Target, an SH3-like domain-containing protein from Actinophytocola sp.: MTLEPGLAVRTRLHSASGHTRLPIYVRGRPGTVHALRGHFPFPDELARHGRAEPQALYCVRFLATDLWGPDAGEHRVYLDLFESYLEIEG

Starting binder, an antibody Fv: VH: EVQLQQSGPELVKPGASVKISCKASGYSFAKSLMNWVKQSHGKSLEWIGDIYLPTDAISYNQKFKARATLTVDKSSSTAYMELRSLTSEDSAVYYCVKHSYDEDTDEISIVWGTGTTVTVSS VL: DIVMTQSPASLAVSLGQRATISCRASKSISYYGYNLLHWYQQKPGQPPKLLIYLGSNLASGVPVRFSGSGSGTDFTLNIHPVEEEDVATYYCQHILEYPKTFGSGTKLEIK

The target's site combines a helical stretch (P43 to H49), loops around H19, R21 and R51, and strand residues including P41, D80 and F82. Binder residues are marked HC (heavy chain) or LC (light chain), numbered sequentially along each; unmarked residues are the target's. All structures and binding effects here are computed estimates, not measurements. Each variant is built on the incumbent, the best design so far, and compared with it.

## LC Y34D and I95H

LC Y34 contacts H19, R21, P43 and A47 and hydrogen-bonds to D44; LC I95 grazes L46 and G50. Does LC Y34D with I95H help, hurt or neither?

Result: Neither, as predicted. The aspartate bonds to H19 and forms a salt bridge with R21, perhaps offsetting the lost ring. The histidine stays peripheral.

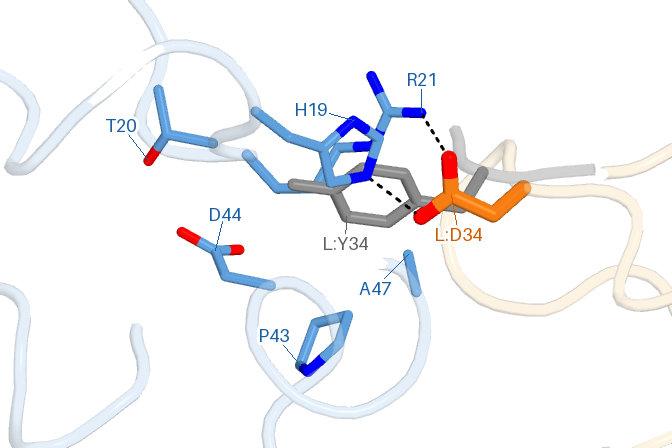
LC Y34D near H19, R21 and D44, with the old side chain gray, the new orange and target residues blue. Each close-up shows one of several predicted models, with close polar atoms joined by dashes; the text counts only contacts that most of the models share.

## LC L36F

LC L36 rests against L46 and A47. Is LC L36F worth making?

Result: Probably, yes; a gain is predicted, and it is carried forward. The ring keeps both contacts and may cover this nonpolar patch more fully. Elsewhere, bonds form to the G18, H19 and D80 backbones, while HC D50 and HC S59 release R51.

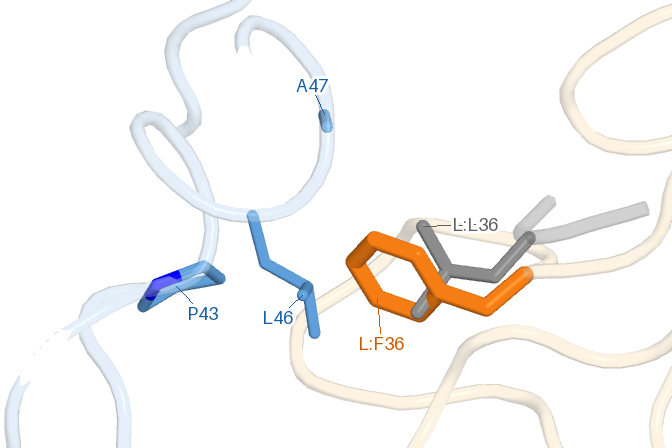
LC L36F beside P43, L46 and A47.

## HC L33N

HC L33 lies against G50 and R51. Is HC L33N better, worse or a tie?

Result: A predicted tie. Asparagine bonds to the H49 backbone and R51 regains its partners, plausibly balancing the lost packing.

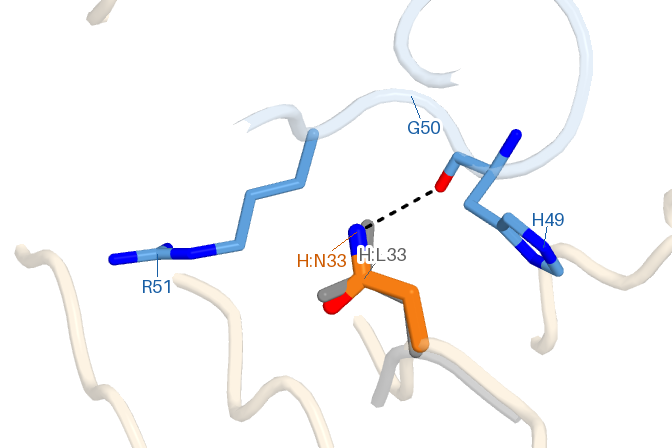
HC L33N beside H49, G50 and R51.

## HC L33E

Does HC L33E, replacing the same leucine against G50 and R51, help, hurt or neither?

Result: It is predicted to hurt. Despite its charge, glutamate only brushes R51, apparently surrendering the packing without asparagine's compensating bond.

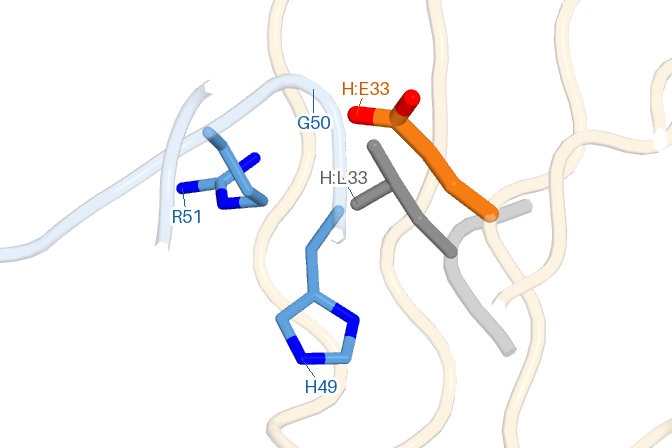
HC L33E beside H49, G50 and R51.

## LC G33I and Y34L

LC G33 makes a backbone bond to R21, and LC Y34 now hydrogen-bonds to H19, T20 and D44. Is LC G33I with Y34L worthwhile?

Result: Probably not; binding is predicted to fall. Isoleucine touches R21 and leucine touches R21 and P43, but those hydrogen bonds vanish. Either replacement could be responsible.

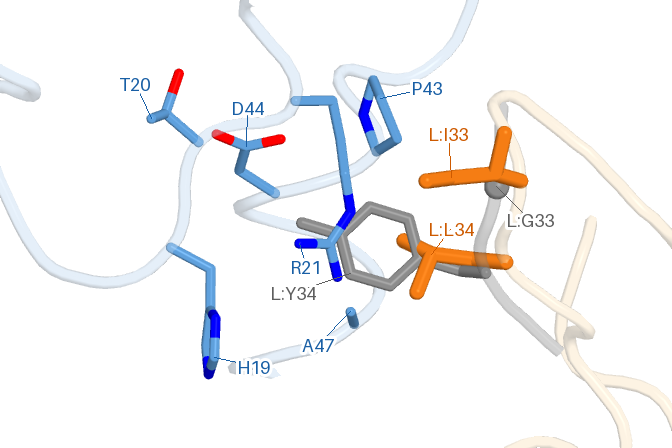
LC G33I and Y34L near H19, R21, P43 and D44.

## HC H99Q and Y101L

HC H99 bonds to the R48 backbone and touches H49; HC Y101 contacts H19, R48 and H49. Is HC H99Q with Y101L better, worse or a tie?

Result: Better in the prediction, and both join the incumbent. Glutamine bonds to the backbones of both A47 and R48, leucine keeps R48 and H49, and HC D50 and HC S59 recover R51. An amide may suit the helix end, though neither replacement can be credited alone.

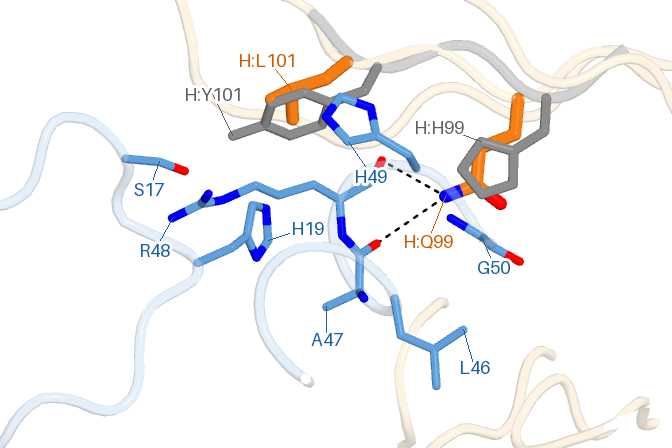
HC H99Q and Y101L near H19, A47, R48 and H49.

## HC S59N and LC I95V

HC S59 hydrogen-bonds to R51, while LC I95 skims L46 and G50. Does HC S59N with LC I95V help, hurt or neither?

Result: The computed effect is neutral. Valine stays marginal, asparagine finds no lasting partner, and the HC D50 salt bridge disappears, suggesting these links to R51 are dispensable.

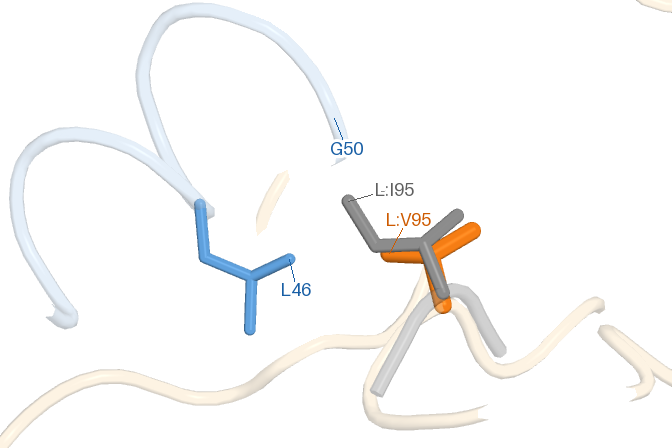
LC I95V beside L46 and G50.

## HC A57G

HC A57 just reaches R51. Is HC A57G worth making?

Result: Not for binding; no change is expected. Glycine's backbone bonds to R51 as LC Y98 lets go, apparently an even exchange.

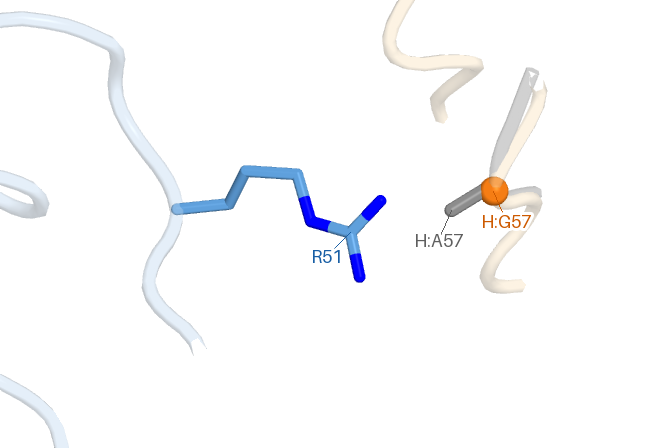
HC A57G beside R51.

## LC Y32I

LC Y32 contacts R21, P43, D80, F82 and Y85, and bonds to the D80 backbone. Is LC Y32I better, worse or a tie?

Result: Far worse, by prediction. Isoleucine retains only P43 and F82, probably lacking both the reach and the polar tip this pocket suits.

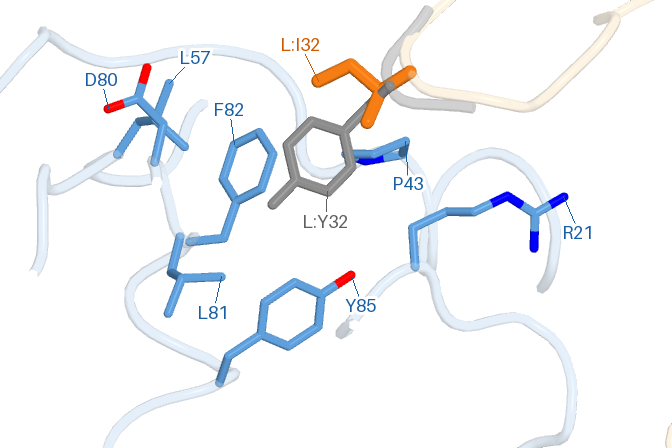
LC Y32I among R21, P43, D80, F82 and Y85.

## LC Y32F

LC Y32F removes only the hydroxyl from that tyrosine bonded to D80. Does it help, hurt or neither?

Result: It hurts modelled binding, though less than isoleucine. The ring touches P43, L57 and F82 but loses R21, D80 and Y85. Both ring and hydroxyl seem to contribute.

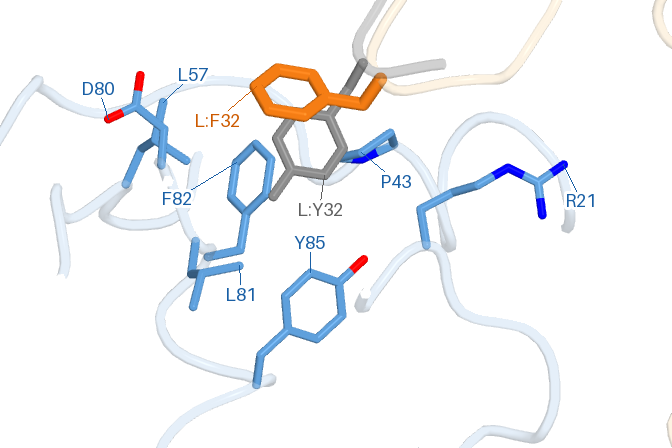
LC Y32F among P43, L57, D80 and F82.

## LC Y34D

LC Y34 bonds to D44 and the H19 and T20 backbones, and leans on R21, P43 and A47. Is LC Y34D alone worthwhile?

Result: Probably not; a large drop is predicted. Aspartate again engages H19 and R21 but abandons the helix. The earlier tie may reflect the accompanying LC I95H, or a starting tyrosine with no backbone bonds to lose.

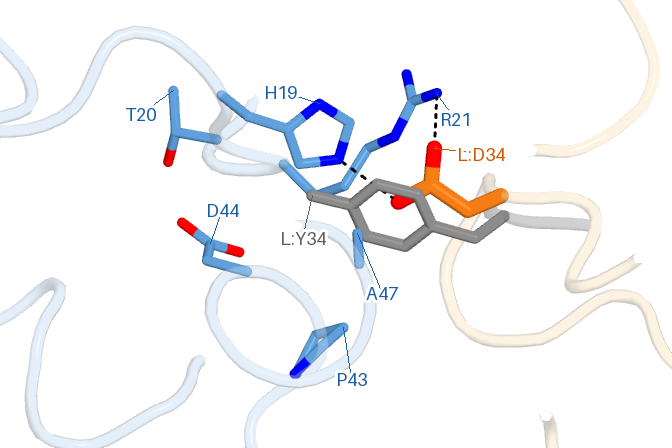
LC Y34D near H19, T20, R21 and D44.

## LC Y34L

Is LC Y34L, replacing that tyrosine between the H19 loop and the helix, better, worse or a tie?

Result: Predicted to be far worse. Leucine keeps only R21 and P43 and makes no hydrogen bonds, so nonpolar bulk alone appears insufficient.

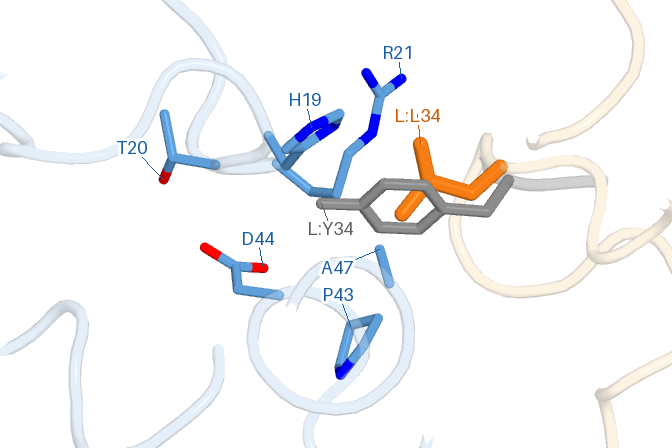
LC Y34L near H19, R21, P43 and D44.

## HC Y52Q and Q99P

HC Y52 sits against H49 and R51; HC Q99 bonds to the A47 and R48 backbones. Does HC Y52Q with Q99P help, hurt or neither?

Result: It is predicted to hurt badly. Both new residues nearly lose touch with the target. Proline cannot donate hydrogen bonds and glutamine lacks a ring; either loss may matter.

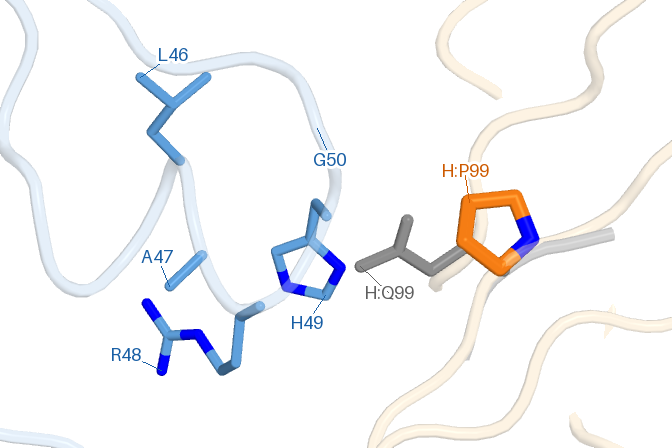
HC Q99P beside A47, R48 and H49.

## HC S59N and LC F36P

HC S59 bonds to R51, and LC F36 covers P43, L46 and A47. Is HC S59N with LC F36P worth making?

Result: Probably not; binding is expected to fall sharply. Neither new residue holds a contact. HC S59N appeared in an earlier tie, so suspicion falls on proline, which uncovers the patch and may distort the loop.

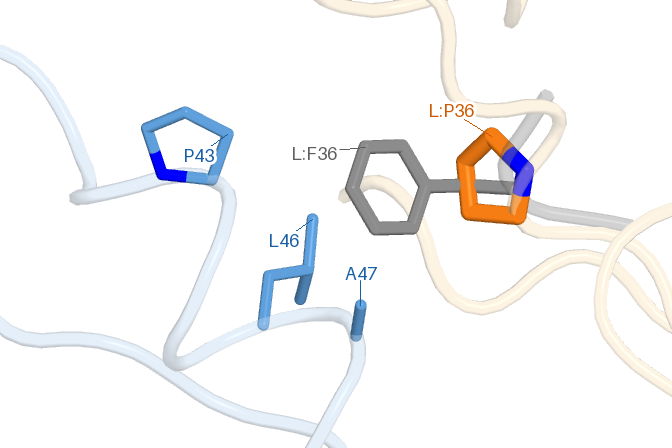
LC F36P beside P43, L46 and A47.

## HC Y52F

HC Y52 presses against H49 and R51. Is HC Y52F better, worse or a tie?

Result: A computed tie. Both contacts survive, suggesting that the ring suffices in this incumbent.

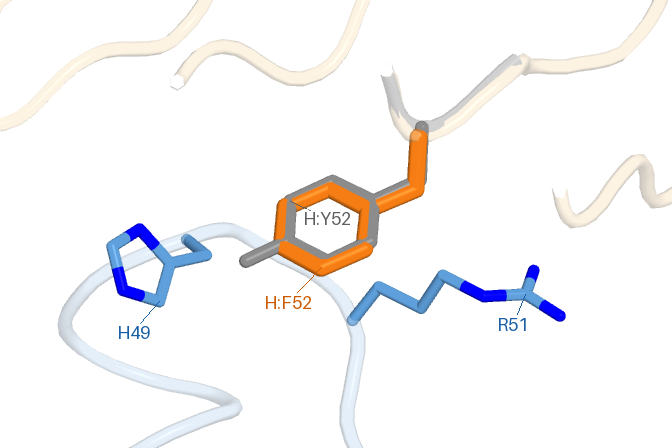
HC Y52F beside H49 and R51.

## LC Y31R and F36L

LC Y31 touches P41 and P43 and bonds to the P41 backbone; LC F36 covers P43, L46 and A47. Does LC Y31R with F36L help, hurt or neither?

Result: It hurts greatly, the prediction says. Arginine loses P41 and leucine loses P43. Undoing the earlier gain at LC 36 probably contributes, but the shares cannot be separated.

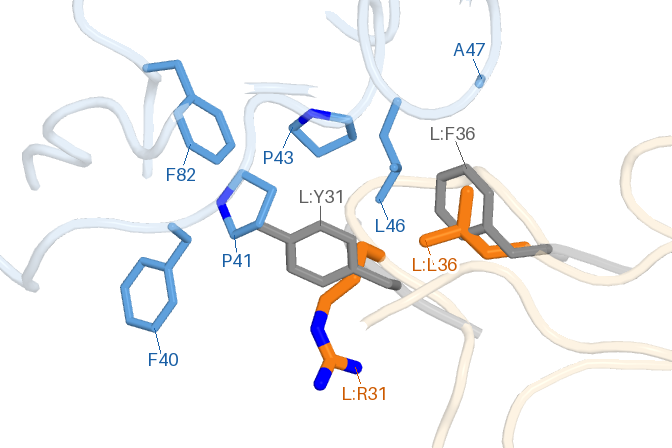
LC Y31R and F36L near P41, P43, L46 and A47.

## HC S100F

HC S100 has no lasting contact with the target. Is HC S100F worthwhile?

Result: Probably, yes; predicted binding improves, and it is kept. The ring only grazes R48 and H49, so the benefit may be indirect: HC L33 now reaches H49, HC I108 meets R48, and HC Y52 bonds to E45.

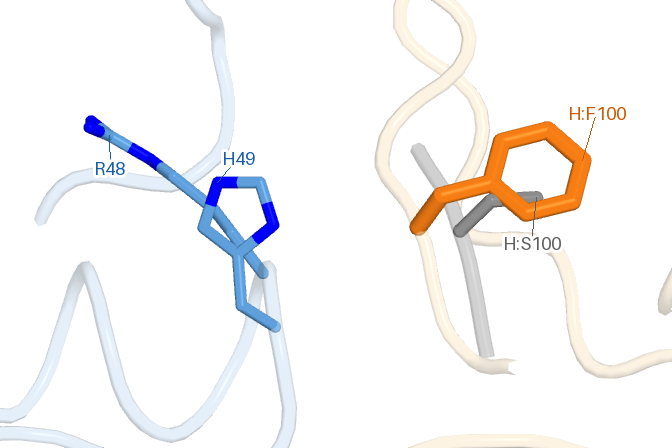
HC S100F beside R48 and H49.

## LC Y31P

LC Y31 lies along P41 and P43, bonded to the P41 backbone. Is LC Y31P better, worse or a tie?

Result: Far worse in the model. Proline keeps no contact, and neighboring LC Y32 loses R21, so the loop's shape may suffer too.

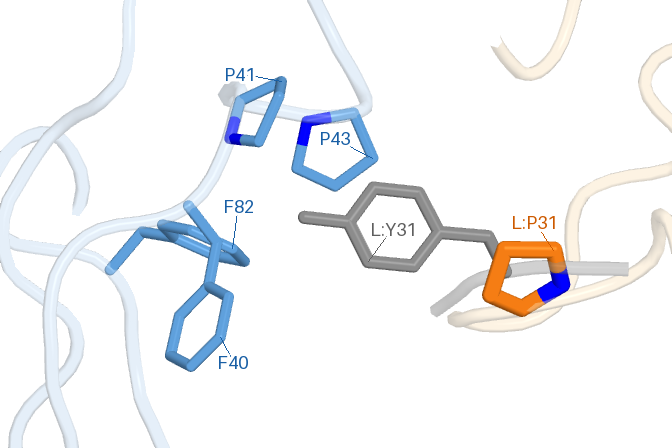
LC Y31P near F40, P41, P43 and F82.

## What this target wants

The best design carries LC L36F with HC H99Q, S100F and Y101L, and is predicted to bind far better than the start.

Final sequence: VH: EVQLQQSGPELVKPGASVKISCKASGYSFAKSLMNWVKQSHGKSLEWIGDIYLPTDAISYNQKFKARATLTVDKSSSTAYMELRSLTSEDSAVYYCVKQFLDEDTDEISIVWGTGTTVTVSS VL: DIVMTQSPASLAVSLGQRATISCRASKSISYYGYNFLHWYQQKPGQPPKLLIYLGSNLASGVPVRFSGSGSGTDFTLNIHPVEEEDVATYYCQHILEYPKTFGSGTKLEIK

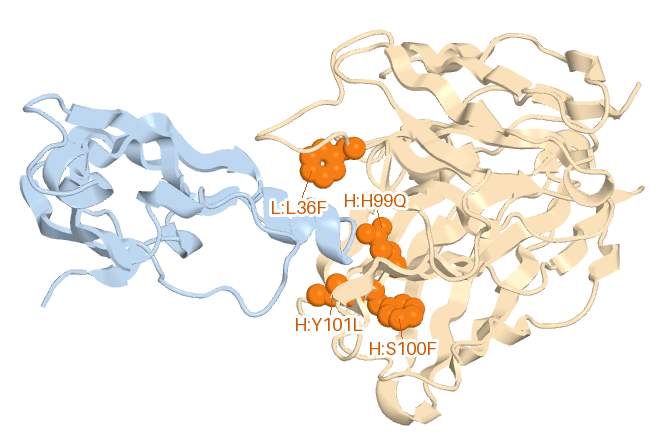
The final complex, with the target pale blue, the binder pale orange and changed side chains as orange spheres.

The predictions favor an aromatic light-chain loop around P43: tyrosine at LC 31 against P41, at LC 32 reaching the D80 backbone, and at LC 34 linking the H19 loop to D44, with phenylalanine at LC 36 over L46 and A47. Around R48 and H49, they favor glutamine at HC 99 together with leucine at HC 101, and phenylalanine at HC 100.

They tolerate phenylalanine at HC 52, asparagine at HC 33 and the changes tried at HC 57, HC 59 and LC 95, and rearranging hydrogen bonds to R51 brings no clear gain. They disfavor shrinking the light-chain aromatics, removing the LC Y32 hydroxyl and placing glutamate at HC 33. Every variant with a new proline in a contacting loop is predicted to fare far worse.